Side-chain swaps in a nanobody against a TfoX domain-containing protein

The target is a TfoX domain-containing protein from Actinomycetes, possibly a single domain of it.

Target sequence: MAFDAELAERVRDVLGPRAGLAEKRMFSGLAFLLDGNMVCAVMSRGLMLRVGPDAYPTAIIQDGVSPFEMRGRAMNGWVLVDPAAVAGTDALIDWLDQGVRFAGGLPPGGTAKKKASRRTARGAAS

Starting nanobody, numbered sequentially rather than by an antibody scheme: QVQLVESGGGLVQAGGSLRLSCAASGSTSSIILMGWYRQAPGKQRELVAAISKDGRIAYADSVKGRFTLSRDNAKNTVYLQMNSLKPEDTAVYYCNVLSGQEYWGQGTQVTVSS

Computed backbone of the complex, before any changes:
Amino acid sequence: MAFDAELAERVRDVLGPRAGLAEKRMFSGLAFLLDGNMVCAVMSRGLMLRVGPDAYPTAIIQDGVSPFEMRGRAMNGWVLVDPAAVAGTDALIDWLDQGVRFAGGLPPGGTAKKKASRRTARGAAS
Amino acid sequence: QVQLVESGGGLVQAGGSLRLSCAASGSTSSIILMGWYRQAPGKQRELVAAISKDGRIAYADSVKGRFTLSRDNAKNTVYLQMNSLKPEDTAVYYCNVLSGQEYWGQGTQVTVSS
């Protein structure tokens, strides 16, 4: 199995009611996209999650959270969340809500270069 | 429920120093993060510094080397020592605690005159 199928089903359950949600098999994971913008991907090692550059510094200092790296370089705004850190349903919901809030602020189709990111609270309006 | 008490803001000349404190009380055993954000008029609220439960610290690039976050675990209190202050540091500074949900202080004004 190239990704954690049980975690993928849990993510699907949390995200699945949303308009604009799509799943896509990508490389070694199952990606979840909102209006064409990736929110997260379920991988064998856990949950790759797009929190955005504003949330990234505080996300990576939390237990079970590490920078997501590609070609040996950390991708700013992307974290890898260990399965243990999202074992509880409330924790999974809270992390996914952060990803949804960031992706929901992007233009349709995945372009984020000019979009201001707002972060004032996990799961709360800015 | 977590209650936050902030103190230490004020008016200071450029190059000066201030020390902010934020004490958390109530249901503090599940605190994951404590720290400071700031918001200048017309700007988005931004991270200044935060400390995790196990003591790891994040700083905004704009304050690295000038600001120091520390914590007194016995008092559930964080301190922000702000040195070499610049007019660009003028903002309302908010204490922030993550503990199942986010809690925010009422904010304290820091004004740095040139």
């Amino acid at each position: 199995m190239a990704f954690d199928a049980e975690l993928a089903e849990r993510v699907r359950d949390v995200l699945g009611p949303r308009a604009g949600l799509a799943e896509k098999r990508m490389f070694s994971g199952l990606a979840f996209l909102l209006d064409g913008n990736m929110v997260c991907a379920v991988m064998s090692r856990g949950l790759m999650l797009r929190v955005g550059p504003d949330a990234y510094p505080t996300a990576i200092i939390q237990d079970g959270v590490s920078p997501f790296e590609m070609r040996g370089r950390a991708m700013n705004g992307w974290v890898l969340v260990d399965p243990a850190a999202v074992a509880g349903t409330d924790a999974l919901i809270d992390w996914l809500d952060q990803g949804v809030r960031f992706a929901g602020g992007l233009p349709p189709g995945g372009t984020a270069k000019k979009k201001a990111s707002r972060r004032t609270a996990r799961g709360a309006a800015s | 429920q977590v209650q936050l008490v902030e103190s230490g803001g004020g008016l200071v000349q450029a190059g000066g120093s201030l020390r902010l404190s934020c004490a958390a009380s109530g249901s503090t055993s599940s605190i994951i993060l404590m720290g400071w954000y700031r918001q200048a008029p017309g700007k988005q609220r931004e991270l200044v510094a935060a400390i995790s439960k196990d003591g790891r610290i994040a700083y905004a690039d704009s304050v690295k080397g000038r600001f120091t976050l520390s914590r007194d675990n016995a008092k559930n209190t964080v301190y922000l020592q702000m040195n070499s202050l610049k007019p660009e540091d003028t903002a309302v500074y908010y204490c922030n605690v993550l503990s199942g949900q986010e809690y925010w202080g009422q904010g304290t004004q820091v004004t740095v005159s040139s």

All structures and effects on binding here are computed predictions, and none has been measured.

Candidate 1 changes the nanobody's Leu33 to Glu, Ser52 to Asn and Asn96 to Thr, and it is predicted to impair binding. In the starting design, Leu33 in CDR1 rests against the target's Ile61 and Gln62, while Ser52 in CDR2 touches Ile61 and hydrogen-bonds to its backbone. The candidate docks differently: Glu33 and Asn52 meet the target's Phe27, and Thr96 hydrogen-bonds to its Lys24. These new contacts apparently do not make up for leaving the Ile61 loop. The starting design remains the baseline.

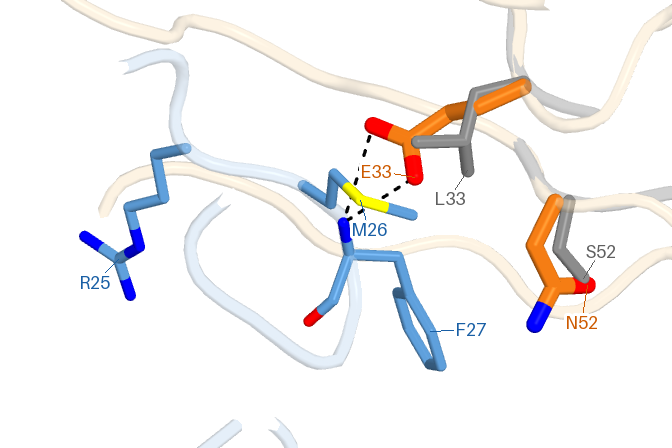
Leu33 to Glu and Ser52 to Asn near the target's Arg25, Met26 and Phe27, with the old binder laid onto the new pose (old side chains gray, new ones orange, target residues blue). Dashes in these pictures mark polar contacts in a single prediction; the text counts only contacts that most of the models share.

Candidate 2 swaps Ile32 to Lys in CDR1, and predicted binding is improved. Both side chains only graze the target's Gln62, so the contacts do not explain the gain, although a flexible, charged residue may suit the edge of an interface better than a greasy one. Lys32 joins the baseline.

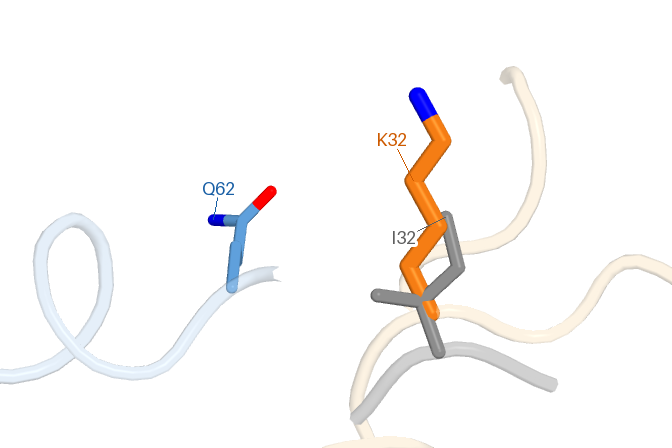
Ile32 to Lys beside the target's Gln62.

Candidate 3 combines Leu33 to Val, Asp54 to Ser and Leu98 to Ile, and it is expected to be a stronger binder. Asp54 in CDR2 sits near the target's Asp63, where like charges repel; neutral Ser54 hydrogen-bonds to that residue instead. The smaller Val33 keeps the target's Thr58 and Gln62 but lets go of Ile61, and Ile98 in CDR3 trades a faint contact with Gln62 for one with Thr58. The pose shifts, settling Lys32 against Gln62 and loosening the nanobody's Ala58 from the target's Pro57 and Ile61. Relief of the repulsion is a plausible cause, though no swap is tested alone. All three enter the baseline.

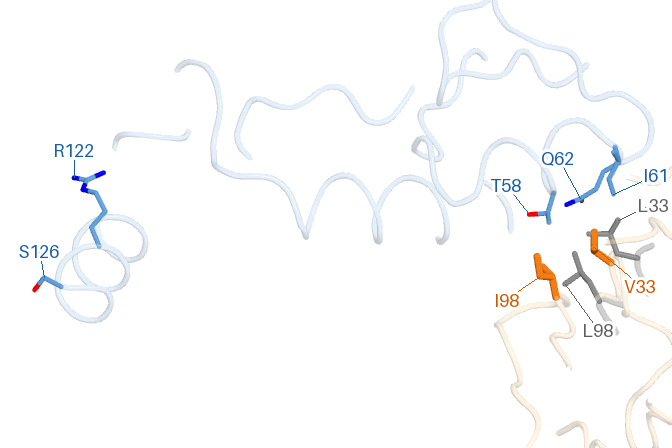
Leu33 to Val and Leu98 to Ile, with target residues including Thr58, Ile61 and Gln62.

Candidate 4 makes three CDR2 swaps, Ser52 to Lys, Arg56 to Glu and Ile57 to Tyr, and scores far below the baseline. No reliable complex emerges. In the baseline, Arg56 lies against the target's Ile61 and hydrogen-bonds to the backbone of Ile60, Ile61 and Gln62. Glutamate cannot donate such bonds, and lysine may be too long for the place Ser52 fills. The nanobody's Ile57 only brushes Ile61, so it has less to lose.

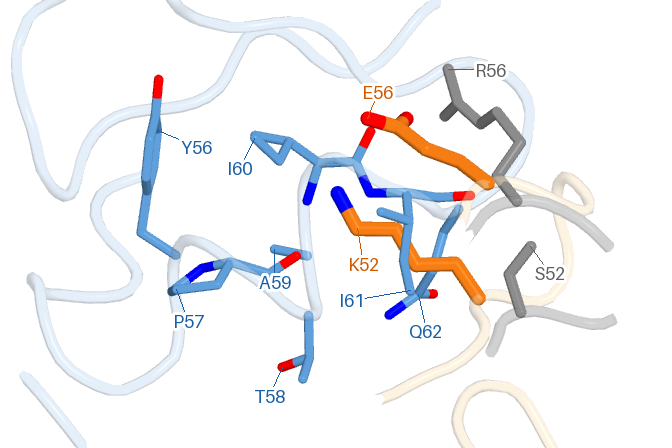
Arg56 to Glu and Ser52 to Lys, laid onto the earlier design's pose beside target residues Tyr56 through Gln62.

With Ile51 to Arg, Arg56 to Tyr and Gly100 to Val, candidate 5 is predicted to diminish binding sharply. Its placement is too uncertain to read contacts from. Ile51 has only slight contact with the target's Ile61, as does Gly100 in CDR3 with the target's Asp94 and Arg101. The clearest suspect is the loss of Arg56's spread of hydrogen bonds, which a single tyrosine hydroxyl is unlikely to reproduce.

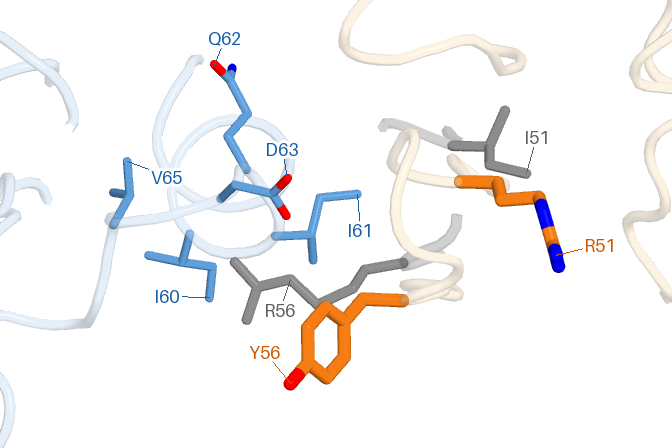
Arg56 to Tyr and Ile51 to Arg near the target's Ile60 through Asp63 and Val65.

Candidate 6 carries Ala50 to Val, Ile51 to Arg and Arg56 to Asn. Predicted binding is greatly reduced, again with no dependable pose. Asparagine can donate hydrogen bonds but probably lacks the reach of Arg56. Valine adds bulk where Ala50 in CDR2 just meets the target's Thr58 and Ile61, and Arg51 puts a charge where a side chain usually points into the nanobody's core. Any of these could contribute.

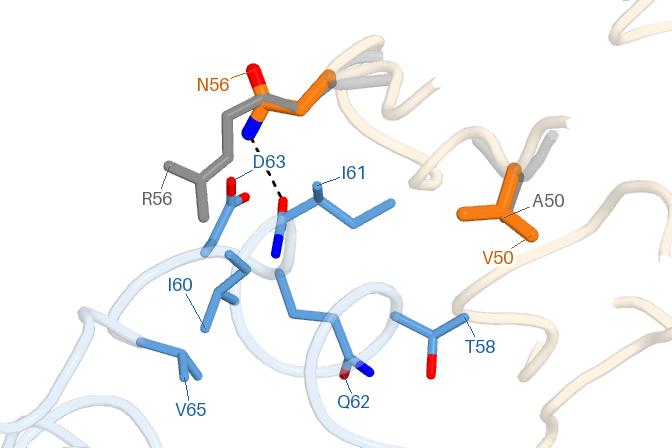
Arg56 to Asn and Ala50 to Val near the target's Thr58, Ile60 through Asp63, and Val65.

Candidate 7 swaps only the nanobody's Ala58 to Val, in CDR2, and predicted binding is essentially unchanged. Alanine hardly reaches the target's Pro57 and Ile61, whereas valine sits against both. The nonpolar chemistry matches, but the extra contact brings no clear benefit, so the baseline keeps Ala58.

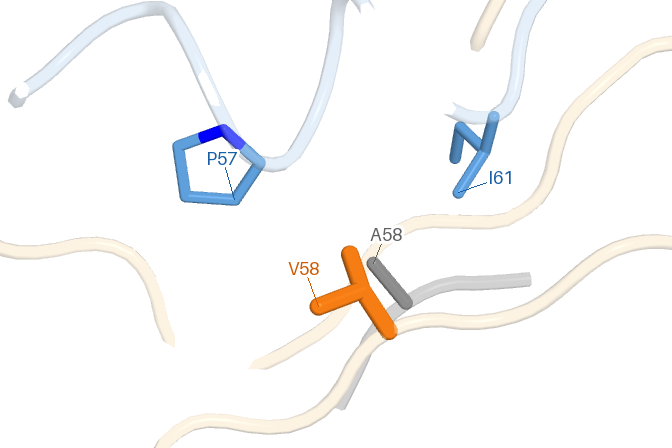
The nanobody's Ala58 to Val beside the target's Pro57 and Ile61.

Candidate 8, with Ala50 to Trp, Ser52 to His and Ile57 to Leu, is expected to be a much weaker binder. It finds no convincing position on the target. Rings replace two small side chains facing the target's Ile61, which may crowd the loop and break Ser52's backbone hydrogen bond. Leu57 is a milder change at a marginal contact.

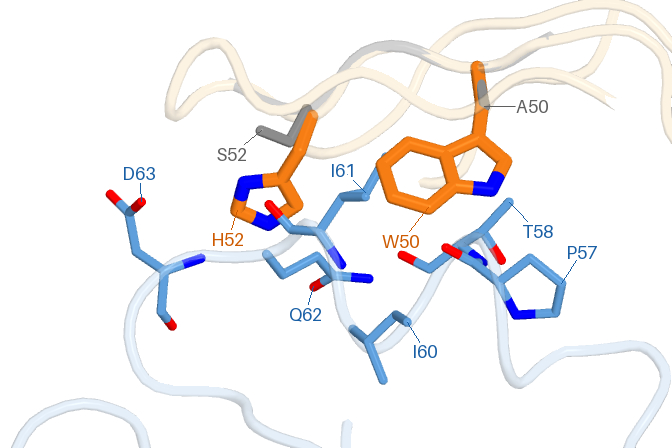
Ser52 to His and Ala50 to Trp, laid onto the earlier design's pose near the target's Pro57, Thr58 and Ile60 through Asp63.

Candidate 9 changes Ser52 to Gln, Arg56 to Leu and Ala58 to Val, and predicted binding falls steeply. The docking is unresolved. Since Val58 is tolerated alone, suspicion falls on the other two swaps: leucine has no side-chain donor for the target's backbone, and glutamine holds its polar group farther out than serine does.

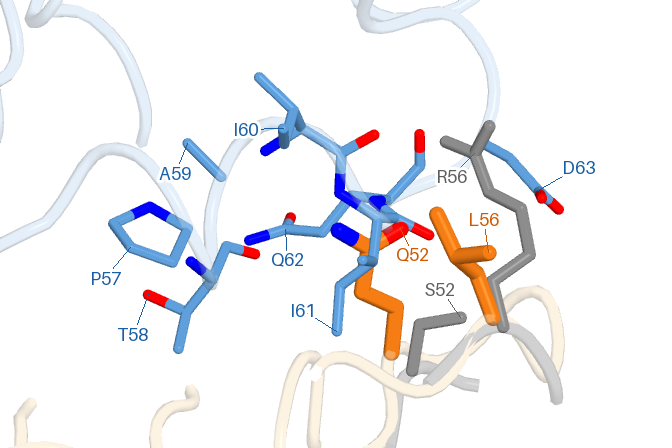
Ser52 to Gln and Arg56 to Leu, laid onto the earlier design's pose beside target residues Pro57 through Asp63.

Candidate 10 joins Ala58 to Val with two CDR3 swaps, Ser99 to Ala and Gln101 to Arg, and it is predicted to boost binding. Val58 again fills in against the target's Pro57 and Ile61. Neither CDR3 position touches the target consistently, before or after. Because Val58 alone makes little difference, the CDR3 swaps seem to help, by themselves or together with it, but the contacts do not show how. This becomes the baseline.

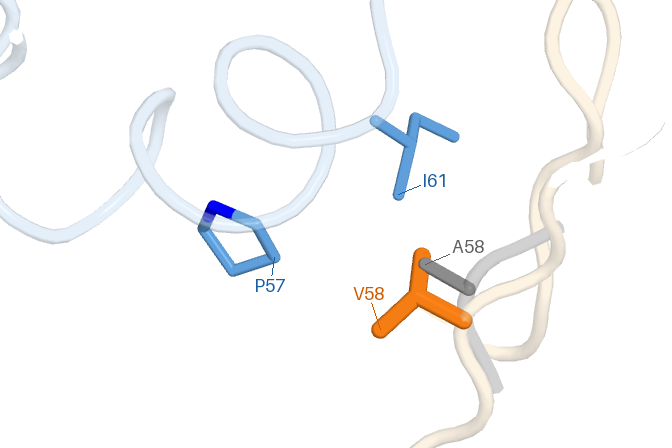
The nanobody's Ala58 to Val with the target's Pro57 and Ile61.

Candidate 11 has the single swap Arg56 to Phe and scores far below the baseline. Phenylalanine still lies against the target's Ile61, but the hydrogen bonds to the backbone of Ile60 and Gln62 are gone. The interface also rearranges. The nanobody's Val33 picks up Ile61, and its Tyr37 reaches the target's Thr58 and Asp54 backbone, while its Leu47 loses Thr58 and its Val58 loses Pro57. This isolates Arg56 and suggests that nonpolar contact cannot replace its hydrogen bonds.

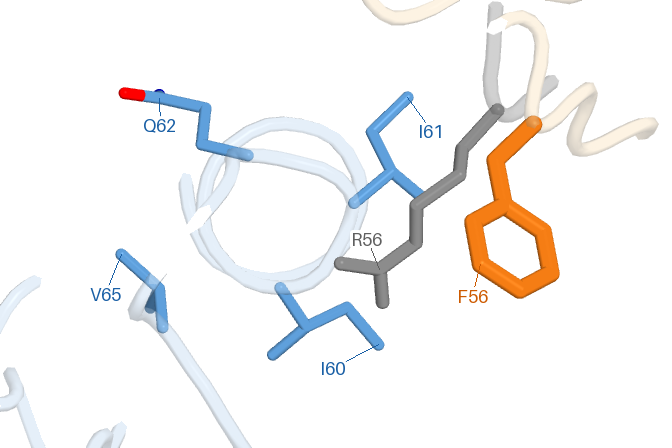
Arg56 to Phe near the target's Ile60, Ile61, Gln62 and Val65.

For candidate 12, Ala50 to Phe, Ile51 to Val and Ser52 to Lys, predicted binding is heavily reduced. No trustworthy pose appears even though Arg56 is intact. Val51 is a modest trim, so the likelier problem is added bulk at positions 50 and 52, facing the target's Thr58 and Ile61.

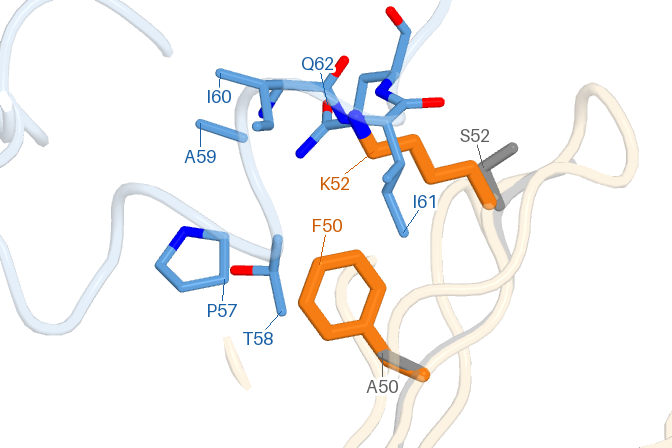
Ser52 to Lys and Ala50 to Phe, laid onto the earlier design's pose beside target residues Pro57 through Gln62.

Candidate 13 swaps Val33 to His, Ser52 to Asp and Ser54 to Thr, which is predicted to impair binding severely. The complex is poorly defined. Histidine is larger and more polar than the valine that rests on the target's Thr58 and Gln62. Aspartate lacks serine's donor hydroxyl and brings negative charge back toward the target's Asp63. Threonine keeps a hydroxyl, but its own effect cannot be separated.

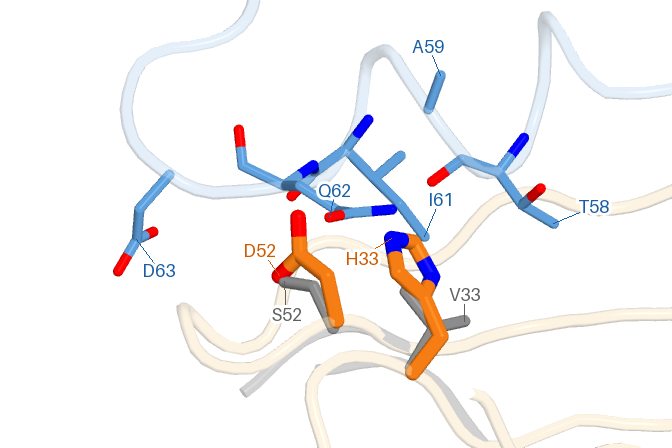
Val33 to His and Ser52 to Asp, laid onto the earlier design's pose near the target's Thr58, Ala59 and Ile61 through Asp63.

Candidate 14 changes the nanobody's Ile57 to Pro, leaving predicted binding about level. Either residue makes only glancing contact with the target's Ile61, which suggests this side chain matters little despite lying next to Arg56. The baseline keeps isoleucine.

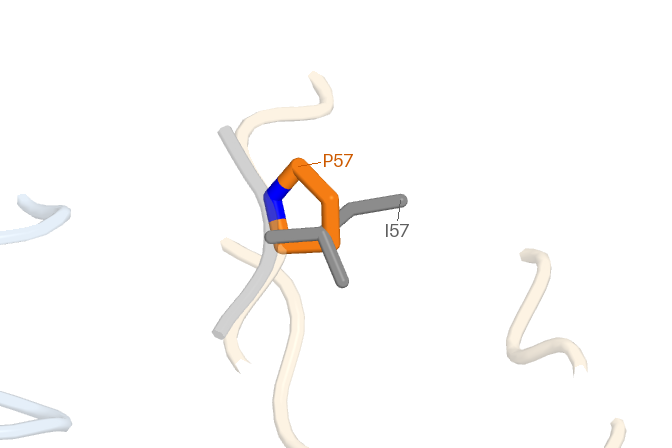
The nanobody's Ile57 to Pro, with no target residue close enough to draw.

Candidate 15 brings Ala50 to Lys, Ile57 to Leu and Ile98 to Thr, and it is expected to bind far more weakly. Lys50 gains a hydrogen bond to the target's Thr58, Thr98 also closes on that residue, and Leu57 remains marginal. Meanwhile Leu47, in the nanobody's framework, loses its contact with Thr58. Squeezing a long, charged side chain into the interface may cost more than its hydrogen bond returns.

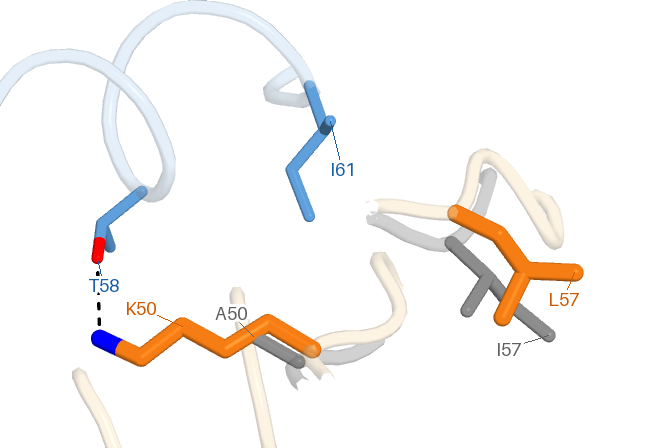
The nanobody's Ala50 to Lys and Ile57 to Leu near the target's Thr58 and Ile61.

Candidate 16 consists of Val33 to Phe, Ser54 to His and Gly100 to Asn. It scores well below the baseline, by a wide margin, and yields no credible docking. The phenyl ring may overfill the space beside the target's Thr58 and Gln62, and histidine may not fit where Ser54 bonds to Asp63. Gly100 only skims the target's Asp94, though replacing it could stiffen CDR3.

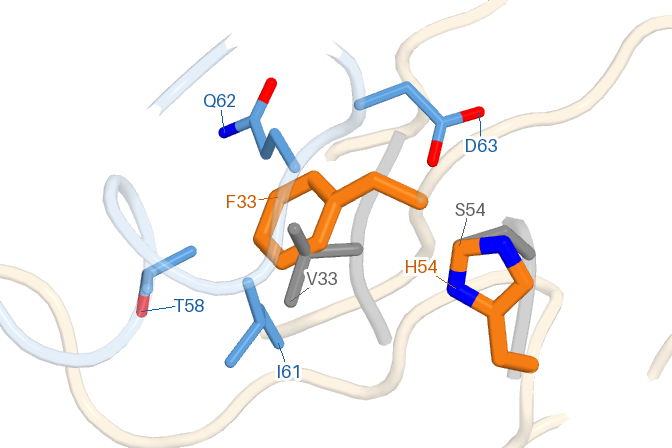
Val33 to Phe and Ser54 to His near the target's Thr58 and Ile61 through Asp63.

Candidate 17 makes three conservative swaps, Arg56 to Lys, Val58 to Leu and Ile98 to Leu, and predicted binding is greatly reduced. Lys56 keeps the positive charge and the contact with the target's Ile61, but forms neither backbone hydrogen bond. Leu58 retains the target's Pro57 and loses Ile61, while Leu98 stays peripheral. Together with the Phe56 result, this points to arginine's branched set of donors rather than charge alone.

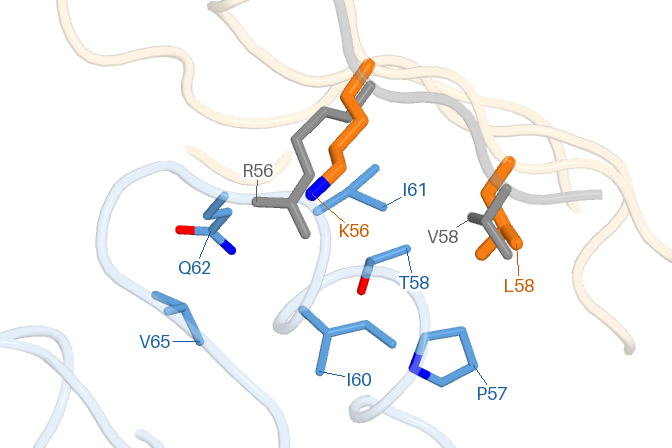
Arg56 to Lys and Val58 to Leu near the target's Pro57, Thr58, Ile60 through Gln62, and Val65.

The best design is candidate 10, which carries Lys32, Val33, Ser54, Val58, Ile98, Ala99 and Arg101. It has a confidently modelled interface and is predicted to bind far better than the starting nanobody.

Final sequence: QVQLVESGGGLVQAGGSLRLSCAASGSTSSIKVMGWYRQAPGKQRELVAAISKSGRIVYADSVKGRFTLSRDNAKNTVYLQMNSLKPEDTAVYYCNVIAGREYWGQGTQVTVSS

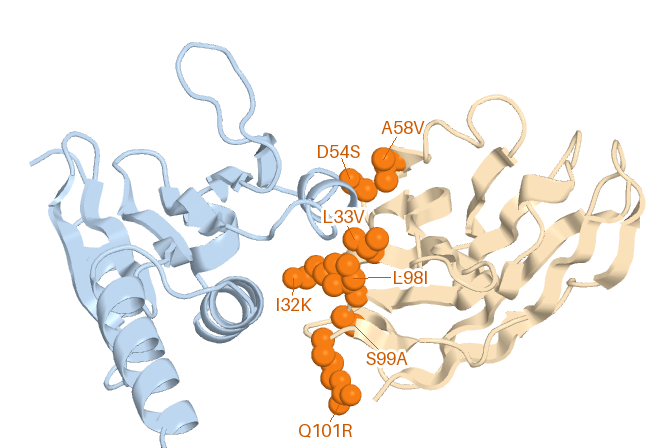
The whole final complex, with the target pale blue, the nanobody pale orange and side chains that differ from the start as orange spheres.

The predictions favor a binder that grips the target from the helical Pro57 and Thr58 through the loop at Ile61 to Asp63, mainly with CDR2. Arg56 has the firmest support, bonding to the backbone of Ile60 and Gln62 while lying on Ile61. Small hydroxyl side chains suit nanobody positions 52 and 54, which bond to the Ile61 backbone and to Asp63. Nonpolar Val33, Leu47 and Val58 together cover the target's Pro57, Thr58, Ile61 and Gln62, and Lys32 is favored at the edge by Gln62.

The predictions argue against replacing Arg56, placing negative charge near the target's Asp63, enlarging Ala50 or Ser52, and putting a ring at position 33. Apart from Arg56, these warnings rest on combined swaps and are less certain.